Mutating a nanobody at its interface with an Erythrobacteraceae acetyltransferase

The starting design was a 124-residue nanobody that sat against a mostly loop-built patch of an acetyltransferase from Erythrobacteraceae. Every structure and binding effect here came from computer prediction, not measurement.

Target sequence: MNVKARIRRFVMQRYWKMDIHPSARIANTAYIDRTWPGGIHIGAGAIVDEEASVLTHDMTRGIYLDTHVGEGSYLGIRAIVMPGITIGKHCHILAGAVVTRDVADGQRVAGNPAKVVNAPKLDHEIAAI

Starting nanobody: QVQLQESGGGLVQAGGSLRLSCATSTHLSSIFAAAWFRQAPGKEREFVAVLMLRGDITDYANSVKNRFTISRDNAKNTVYLQMNSLKPEDTAVYYCAANEGRRGGTRPGYYANWGQGTQVTVSS

Numbering runs sequentially along each chain, without an antibody scheme. The binder's Phe32 in CDR1 and Met52, Arg54 and Ile57 in CDR2 gathered around the target's Trp36. Arg54 also hydrogen-bonded to the backbone of target Trp36 and Gly38 and formed a salt bridge with Asp66. CDR3 lay along the target loop from Thr60 to Tyr64, held largely by hydrogen bonds to its backbone.

The first mutant, M52V, changed a CDR2 methionine that packed against the target's Trp36 and Tyr64. Grafting it onto the starting design greatly loosened the predicted grip, so it was dropped. No reliable pose emerged. A short, branched valine probably could not span the two aromatic rings as the flexible methionine had.

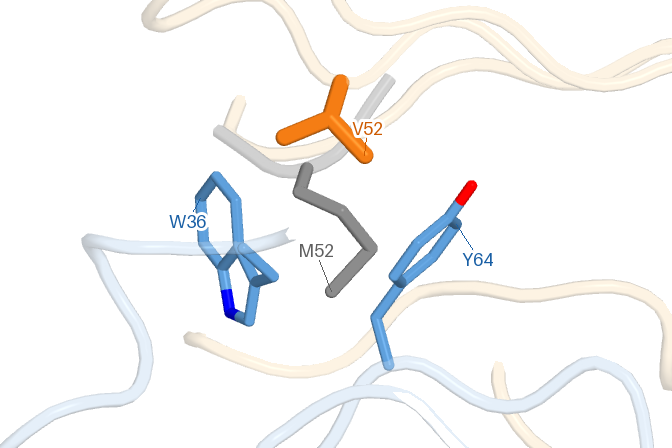
M52V beside target Trp36 and Tyr64, with the old side chain gray, the new one orange and target residues blue. Here and below, any dashes link polar atoms that lie close in one sampled model; the text goes by what most predictions agree on, which may be fewer bonds.

Next came F32R with R102L. Phe32 rested on the target's Trp36, Leu65 and Asp66, while Arg102 in CDR3 only grazed Tyr64, Leu65 and Asp66. With both applied, binding was presumably much reduced, and the modelled complex became uncertain. Losing a ring beside Trp36 or a positive charge near Asp66 could each have been responsible.

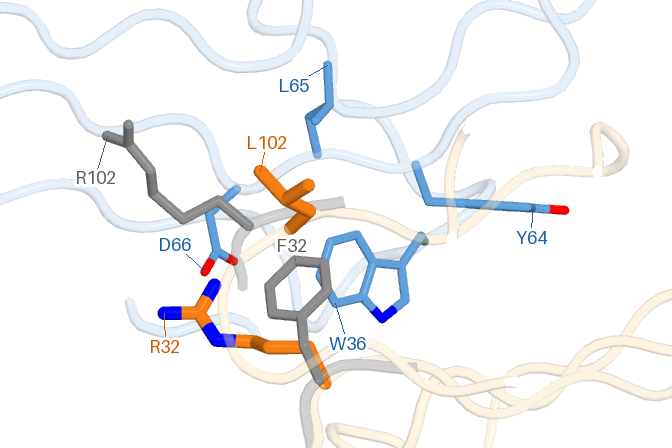
F32R and R102L laid onto the earlier pose, with target Trp36, Tyr64, Leu65 and Asp66.

I57V shortened a CDR2 residue lying against the target's Trp36 and Pro37, and came with A112D, at a CDR3 position with no lasting contact. Computationally, this mutant bound favorably compared with the start, and it became the running best. Val57 kept Trp36 but let go of Pro37, Asp112 stayed off the target, and the binder's Thr106 now packed on Gly62. The Pro37 contact seemed dispensable, though neither mutation could be credited alone.

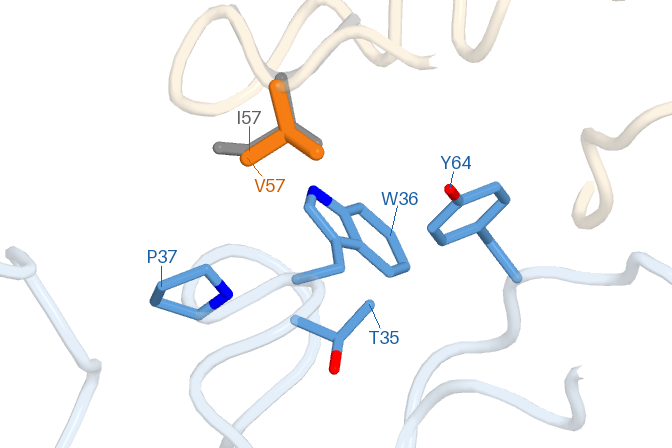
I57V with target Thr35, Trp36, Pro37 and Tyr64.

T106V altered that CDR3 threonine, which packed on the target's Gly62 and made both a backbone-to-backbone and a side-chain hydrogen bond to it. Following this mutation, the binder was predicted to bind more strongly, and it was carried forward. Valine kept the packing and the backbone bond. It has nearly threonine's shape, so the lost hydroxyl may have been worth less than the cost of stripping away its water.

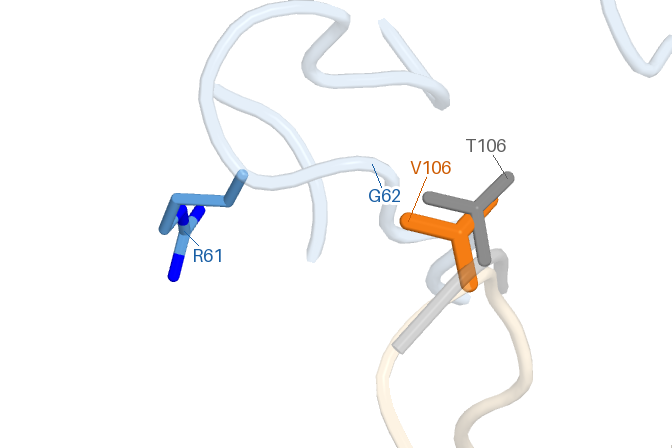
T106V with target Arg61 and Gly62.

F32Y was paired with Y110L. Phe32 by then touched the target's Trp36 and Asp66, and Tyr110 in CDR3 packed on Ile63 while hydrogen-bonding to the Arg61 backbone. The pair sent predicted binding far down versus the running best. Tyr32 added hydrogen bonds to the side chain and backbone of Asp66, but Leu110 kept only the Ile63 packing, and the binder's Arg103 slipped off Ile63. A weakened CDR3 hold may have outweighed the new bonds, although Tyr32 could also have been a liability.

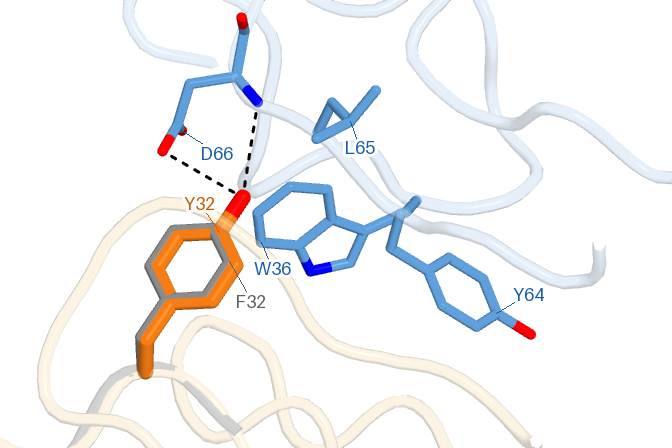
F32Y with target Trp36, Tyr64, Leu65 and Asp66.

R102E reversed the charge of the arginine brushing the target's Tyr64, Leu65 and Asp66, while V106T restored threonine against Gly62. Grafting these onto the running best sharply weakened its modelled grip and left no dependable pose. The otherwise identical design with Arg102 and Thr106 had docked well, which pointed to the glutamate. Repulsion from Asp66 was a plausible contributor.

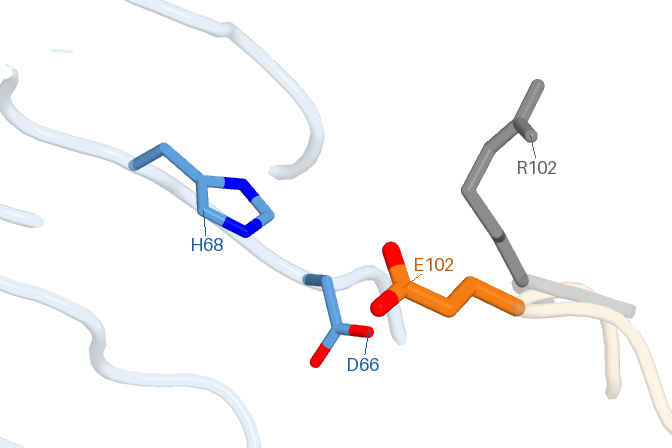
R102E laid onto the earlier pose, with target Asp66 and His68.

R102A removed most of the same arginine, and G105Y put a ring on a CDR3 glycine that skimmed the target's Gly62, Ile63 and Tyr64. With these applied, expected binding fell steeply, and no trustworthy placement was found. Tyrosine may have crowded the loop, but this was also the third mutant lacking Arg102 to lose its pose.

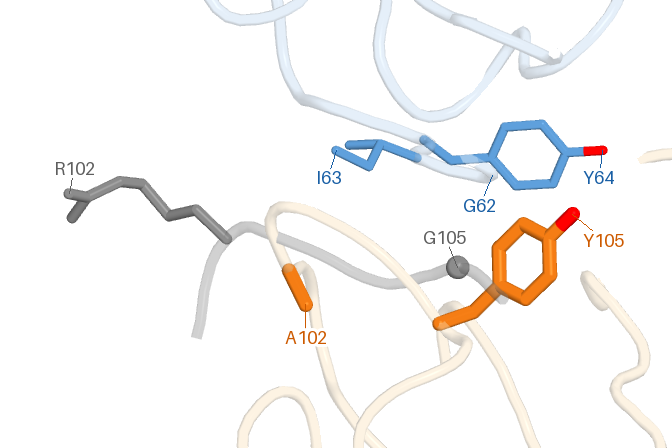
G105Y and R102A with target Gly62, Ile63 and Tyr64.

G104A changed the binder glycine whose backbone paired with the target's Tyr64, and Y110I replaced the tyrosine on Arg61 and Ile63. Computationally, the mutant compared very unfavorably with the running best. Its position on the target was unresolved. A methyl group might have distorted the backbone pairing, and isoleucine lacks tyrosine's hydroxyl, but the two effects could not be separated.

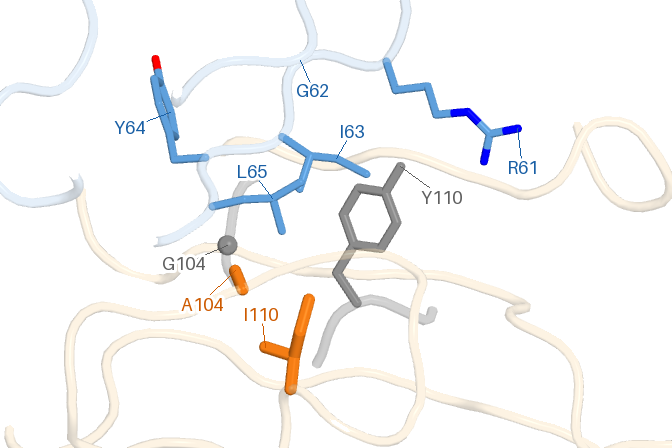
G104A and Y110I with target residues Arg61 through Leu65.

N99T and R107V both fell in CDR3. Asn99 had no steady contact, whereas Arg107 packed on the target's Arg61 and hydrogen-bonded to the backbone of Thr60 and Arg61. Following these mutations, the binder was predicted to bind more strongly and became the running best. Thr99 stayed clear of the target, Val107 only brushed Arg61, and the binder's Phe32 lost its Asp66 contact. Fewer contacts did not explain the gain. Removing a positive charge beside Arg61 may have helped, or Thr99 may have steadied the loop.

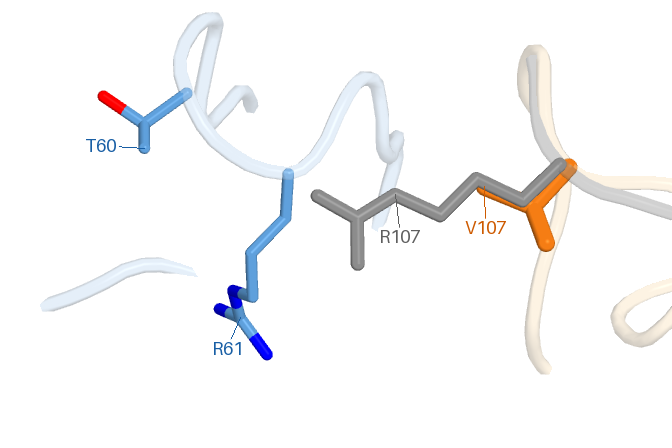
R107V with target Thr60 and Arg61.

E100L changed a CDR3 glutamate with no regular target contact, and V107A trimmed the valine grazing the target's Arg61. Together they brought computed binding down versus the running best. Neither new residue held a contact, although the binder's Phe32 regained Asp66. Valine's light touch may have mattered, or Glu100 may have helped shape the loop.

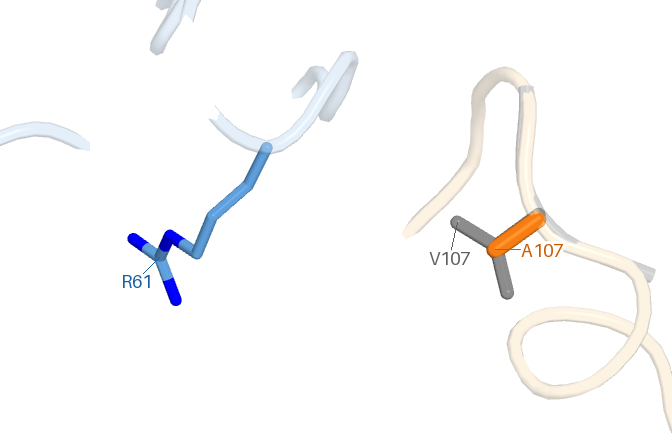
V107A with target Arg61.

R103S and G105R moved an arginine along CDR3. Arg103 had packed on the target's Ile63, and Gly105 lay lightly along Gly62 to Tyr64. Grafting the pair onto the running best greatly loosened its predicted grip, with no credible pose remaining. Serine was probably too short to cover Ile63, and arginine may not have fitted at 105, so either could have done it.

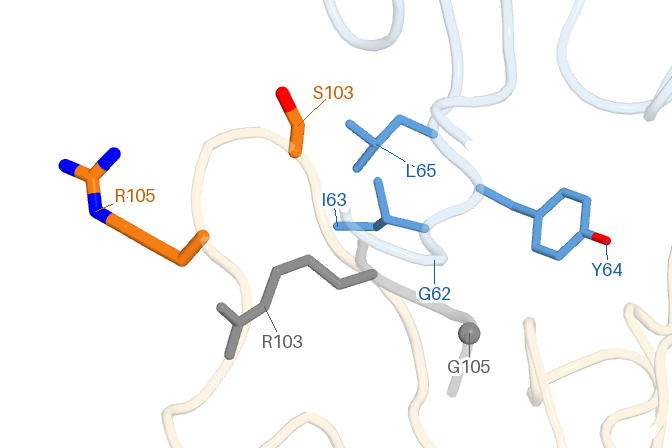
R103S and G105R laid onto the earlier pose, with target Gly62, Ile63, Tyr64 and Leu65.

D59L replaced a CDR2 aspartate at the edge of the target's Tyr64. With it applied, binding was presumably reduced. Leucine touched Tyr64 just as faintly, and the binder's Phe32 again picked up Asp66. The contacts offered no clear reason, though a greasy side chain that gains no packing may suit this rim less than a polar one.

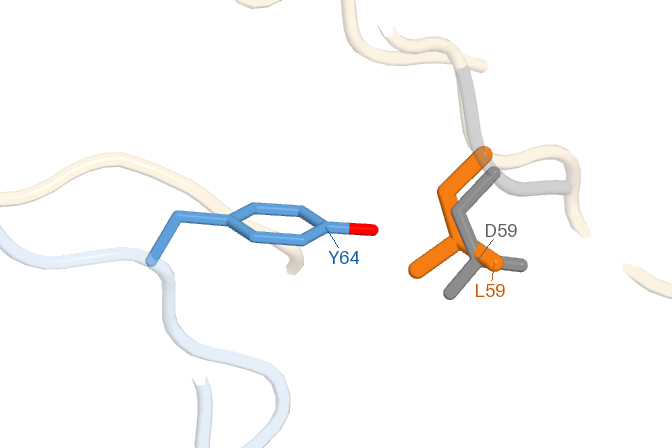
D59L with target Tyr64.

T58Y enlarged a CDR2 residue that made no consistent contact, and Y110N shortened the tyrosine on the target's Arg61 and Ile63. Computationally, this binder fared far worse than the running best and had no settled pose. All three replacements of Tyr110 had now accompanied large losses, suggesting that its ring and hydroxyl worked together, although each came with a second mutation.

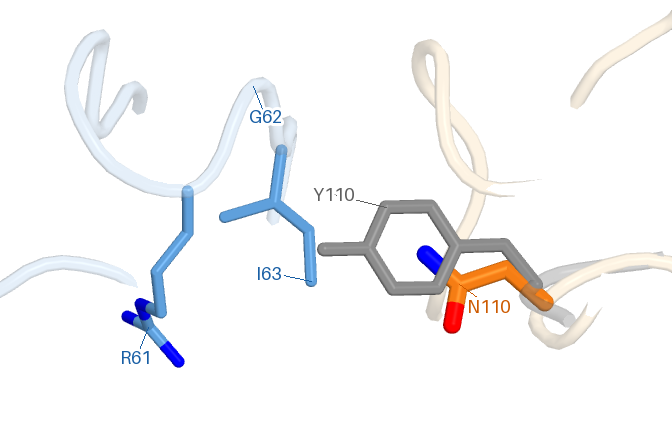
Y110N laid onto the earlier pose, with target Gly62, Ile63 and Arg61.

G105K changed only the binder glycine skimming the target's Gly62, Ile63 and Tyr64. Following it, the binder was predicted to bind far more weakly, and it could not be placed with confidence. This isolated position 105, where there seemed to be either no room for lysine or a need for glycine's backbone freedom.

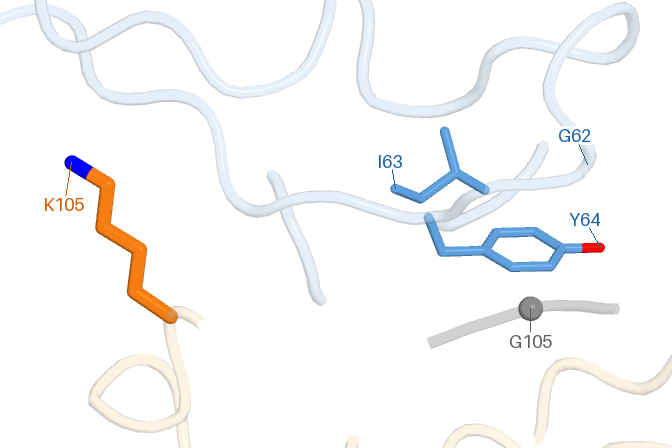
G105K laid onto the earlier pose, with target Gly62, Ile63 and Tyr64.

G105T put a smaller, uncharged residue against the same stretch of target. Modelled binding was far down versus the running best, again without a reliable pose. Charge and length alone therefore seemed insufficient explanations. A tight fit or a glycine-specific turn would account for all four replacements tried here.

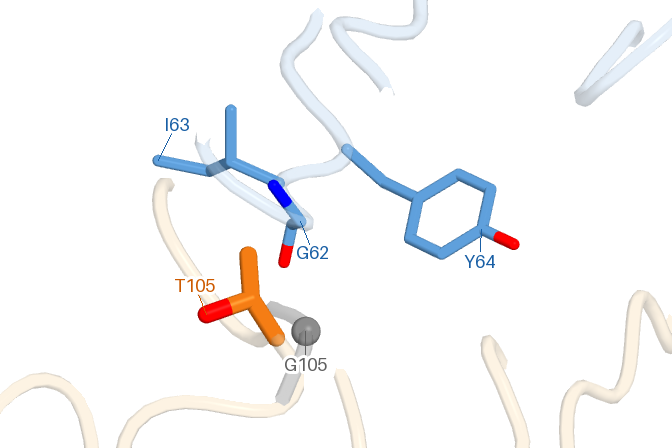
G105T laid onto the earlier pose, with target Gly62, Ile63 and Tyr64.

M52F and D59Y added two rings to CDR2, where Met52 had packed on the target's Trp36 and Tyr64 and Asp59 had grazed Tyr64. Grafting them onto the running best loosened its computed grip a great deal. The binder adopted a different pose, with Phe52 on Ile63 and Tyr59 packing on Leu65 and Gly84 while hydrogen-bonding to the Asp66 backbone. The original arrangement probably could not accommodate the added bulk.

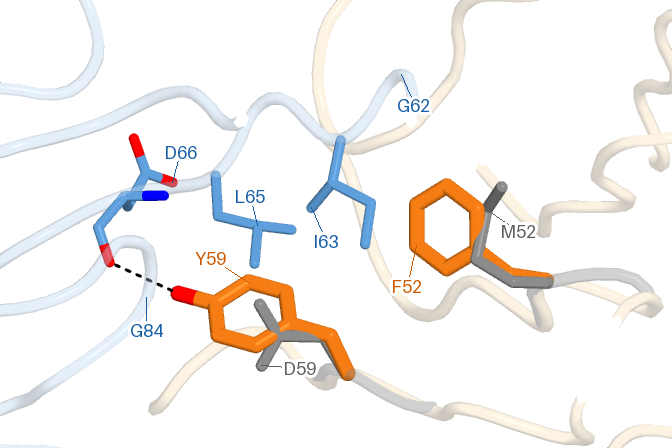
M52F and D59Y, with the old binder laid onto the new pose, near target Gly62, Ile63, Leu65, Asp66 and Gly84.

V50W enlarged a CDR2 valine that just reached the target's Tyr64. With it applied, binding was presumably much reduced, and no convincing complex formed. The indole likely crowded Tyr64 or the binder's own loops, so a faint contact need not have meant spare room.

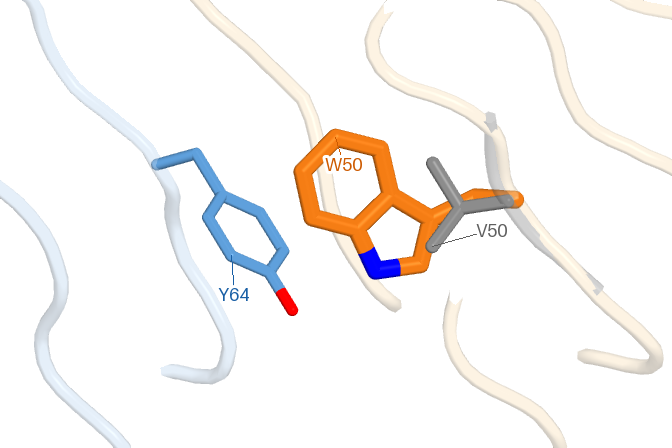
V50W laid onto the earlier pose, with target Tyr64.

The best design overall carried I57V, N99T, T106V, R107V and A112D. It was predicted to bind far better than the start, with a confidently modelled interface.

Final nanobody: QVQLQESGGGLVQAGGSLRLSCATSTHLSSIFAAAWFRQAPGKEREFVAVLMLRGDVTDYANSVKNRFTISRDNAKNTVYLQMNSLKPEDTAVYYCAATEGRRGGVVPGYYDNWGQGTQVTVSS

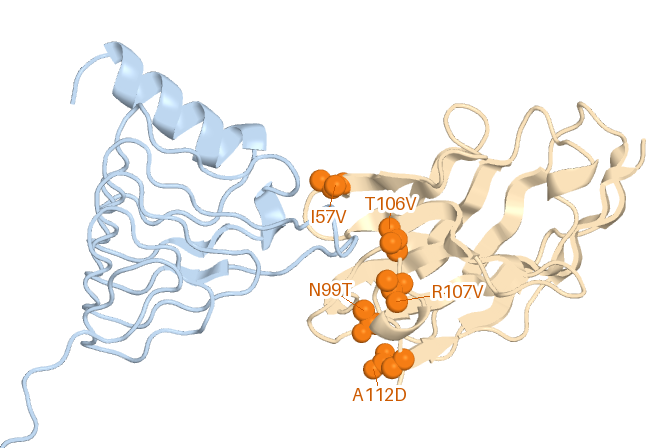
The whole final complex, with the target pale blue, the binder pale orange and side chains that differ from the start as orange spheres.

The predictions favored a binder that surrounded the target's Trp36 with Phe32, a flexible Met52 that also reached Tyr64, and a compact Val57, while Arg54 bonded to the Trp36 and Gly38 backbone and paired with Asp66. Along the target loop, they favored Gly104 and a nonpolar Val106 pairing backbones with Tyr64 and Gly62, glycine at 105, and Arg103 and Tyr110 covering Ile63, with the tyrosine also bonding to the Arg61 backbone. Arg102 near Asp66 looked worth keeping, and valine served at 107. Support varied, since Arg54 was never mutated and several positions changed only in pairs. The predictions disfavored side chains at 105, a negative charge at 102, shortening Met52, leucine at 59 and added bulk beside Tyr64.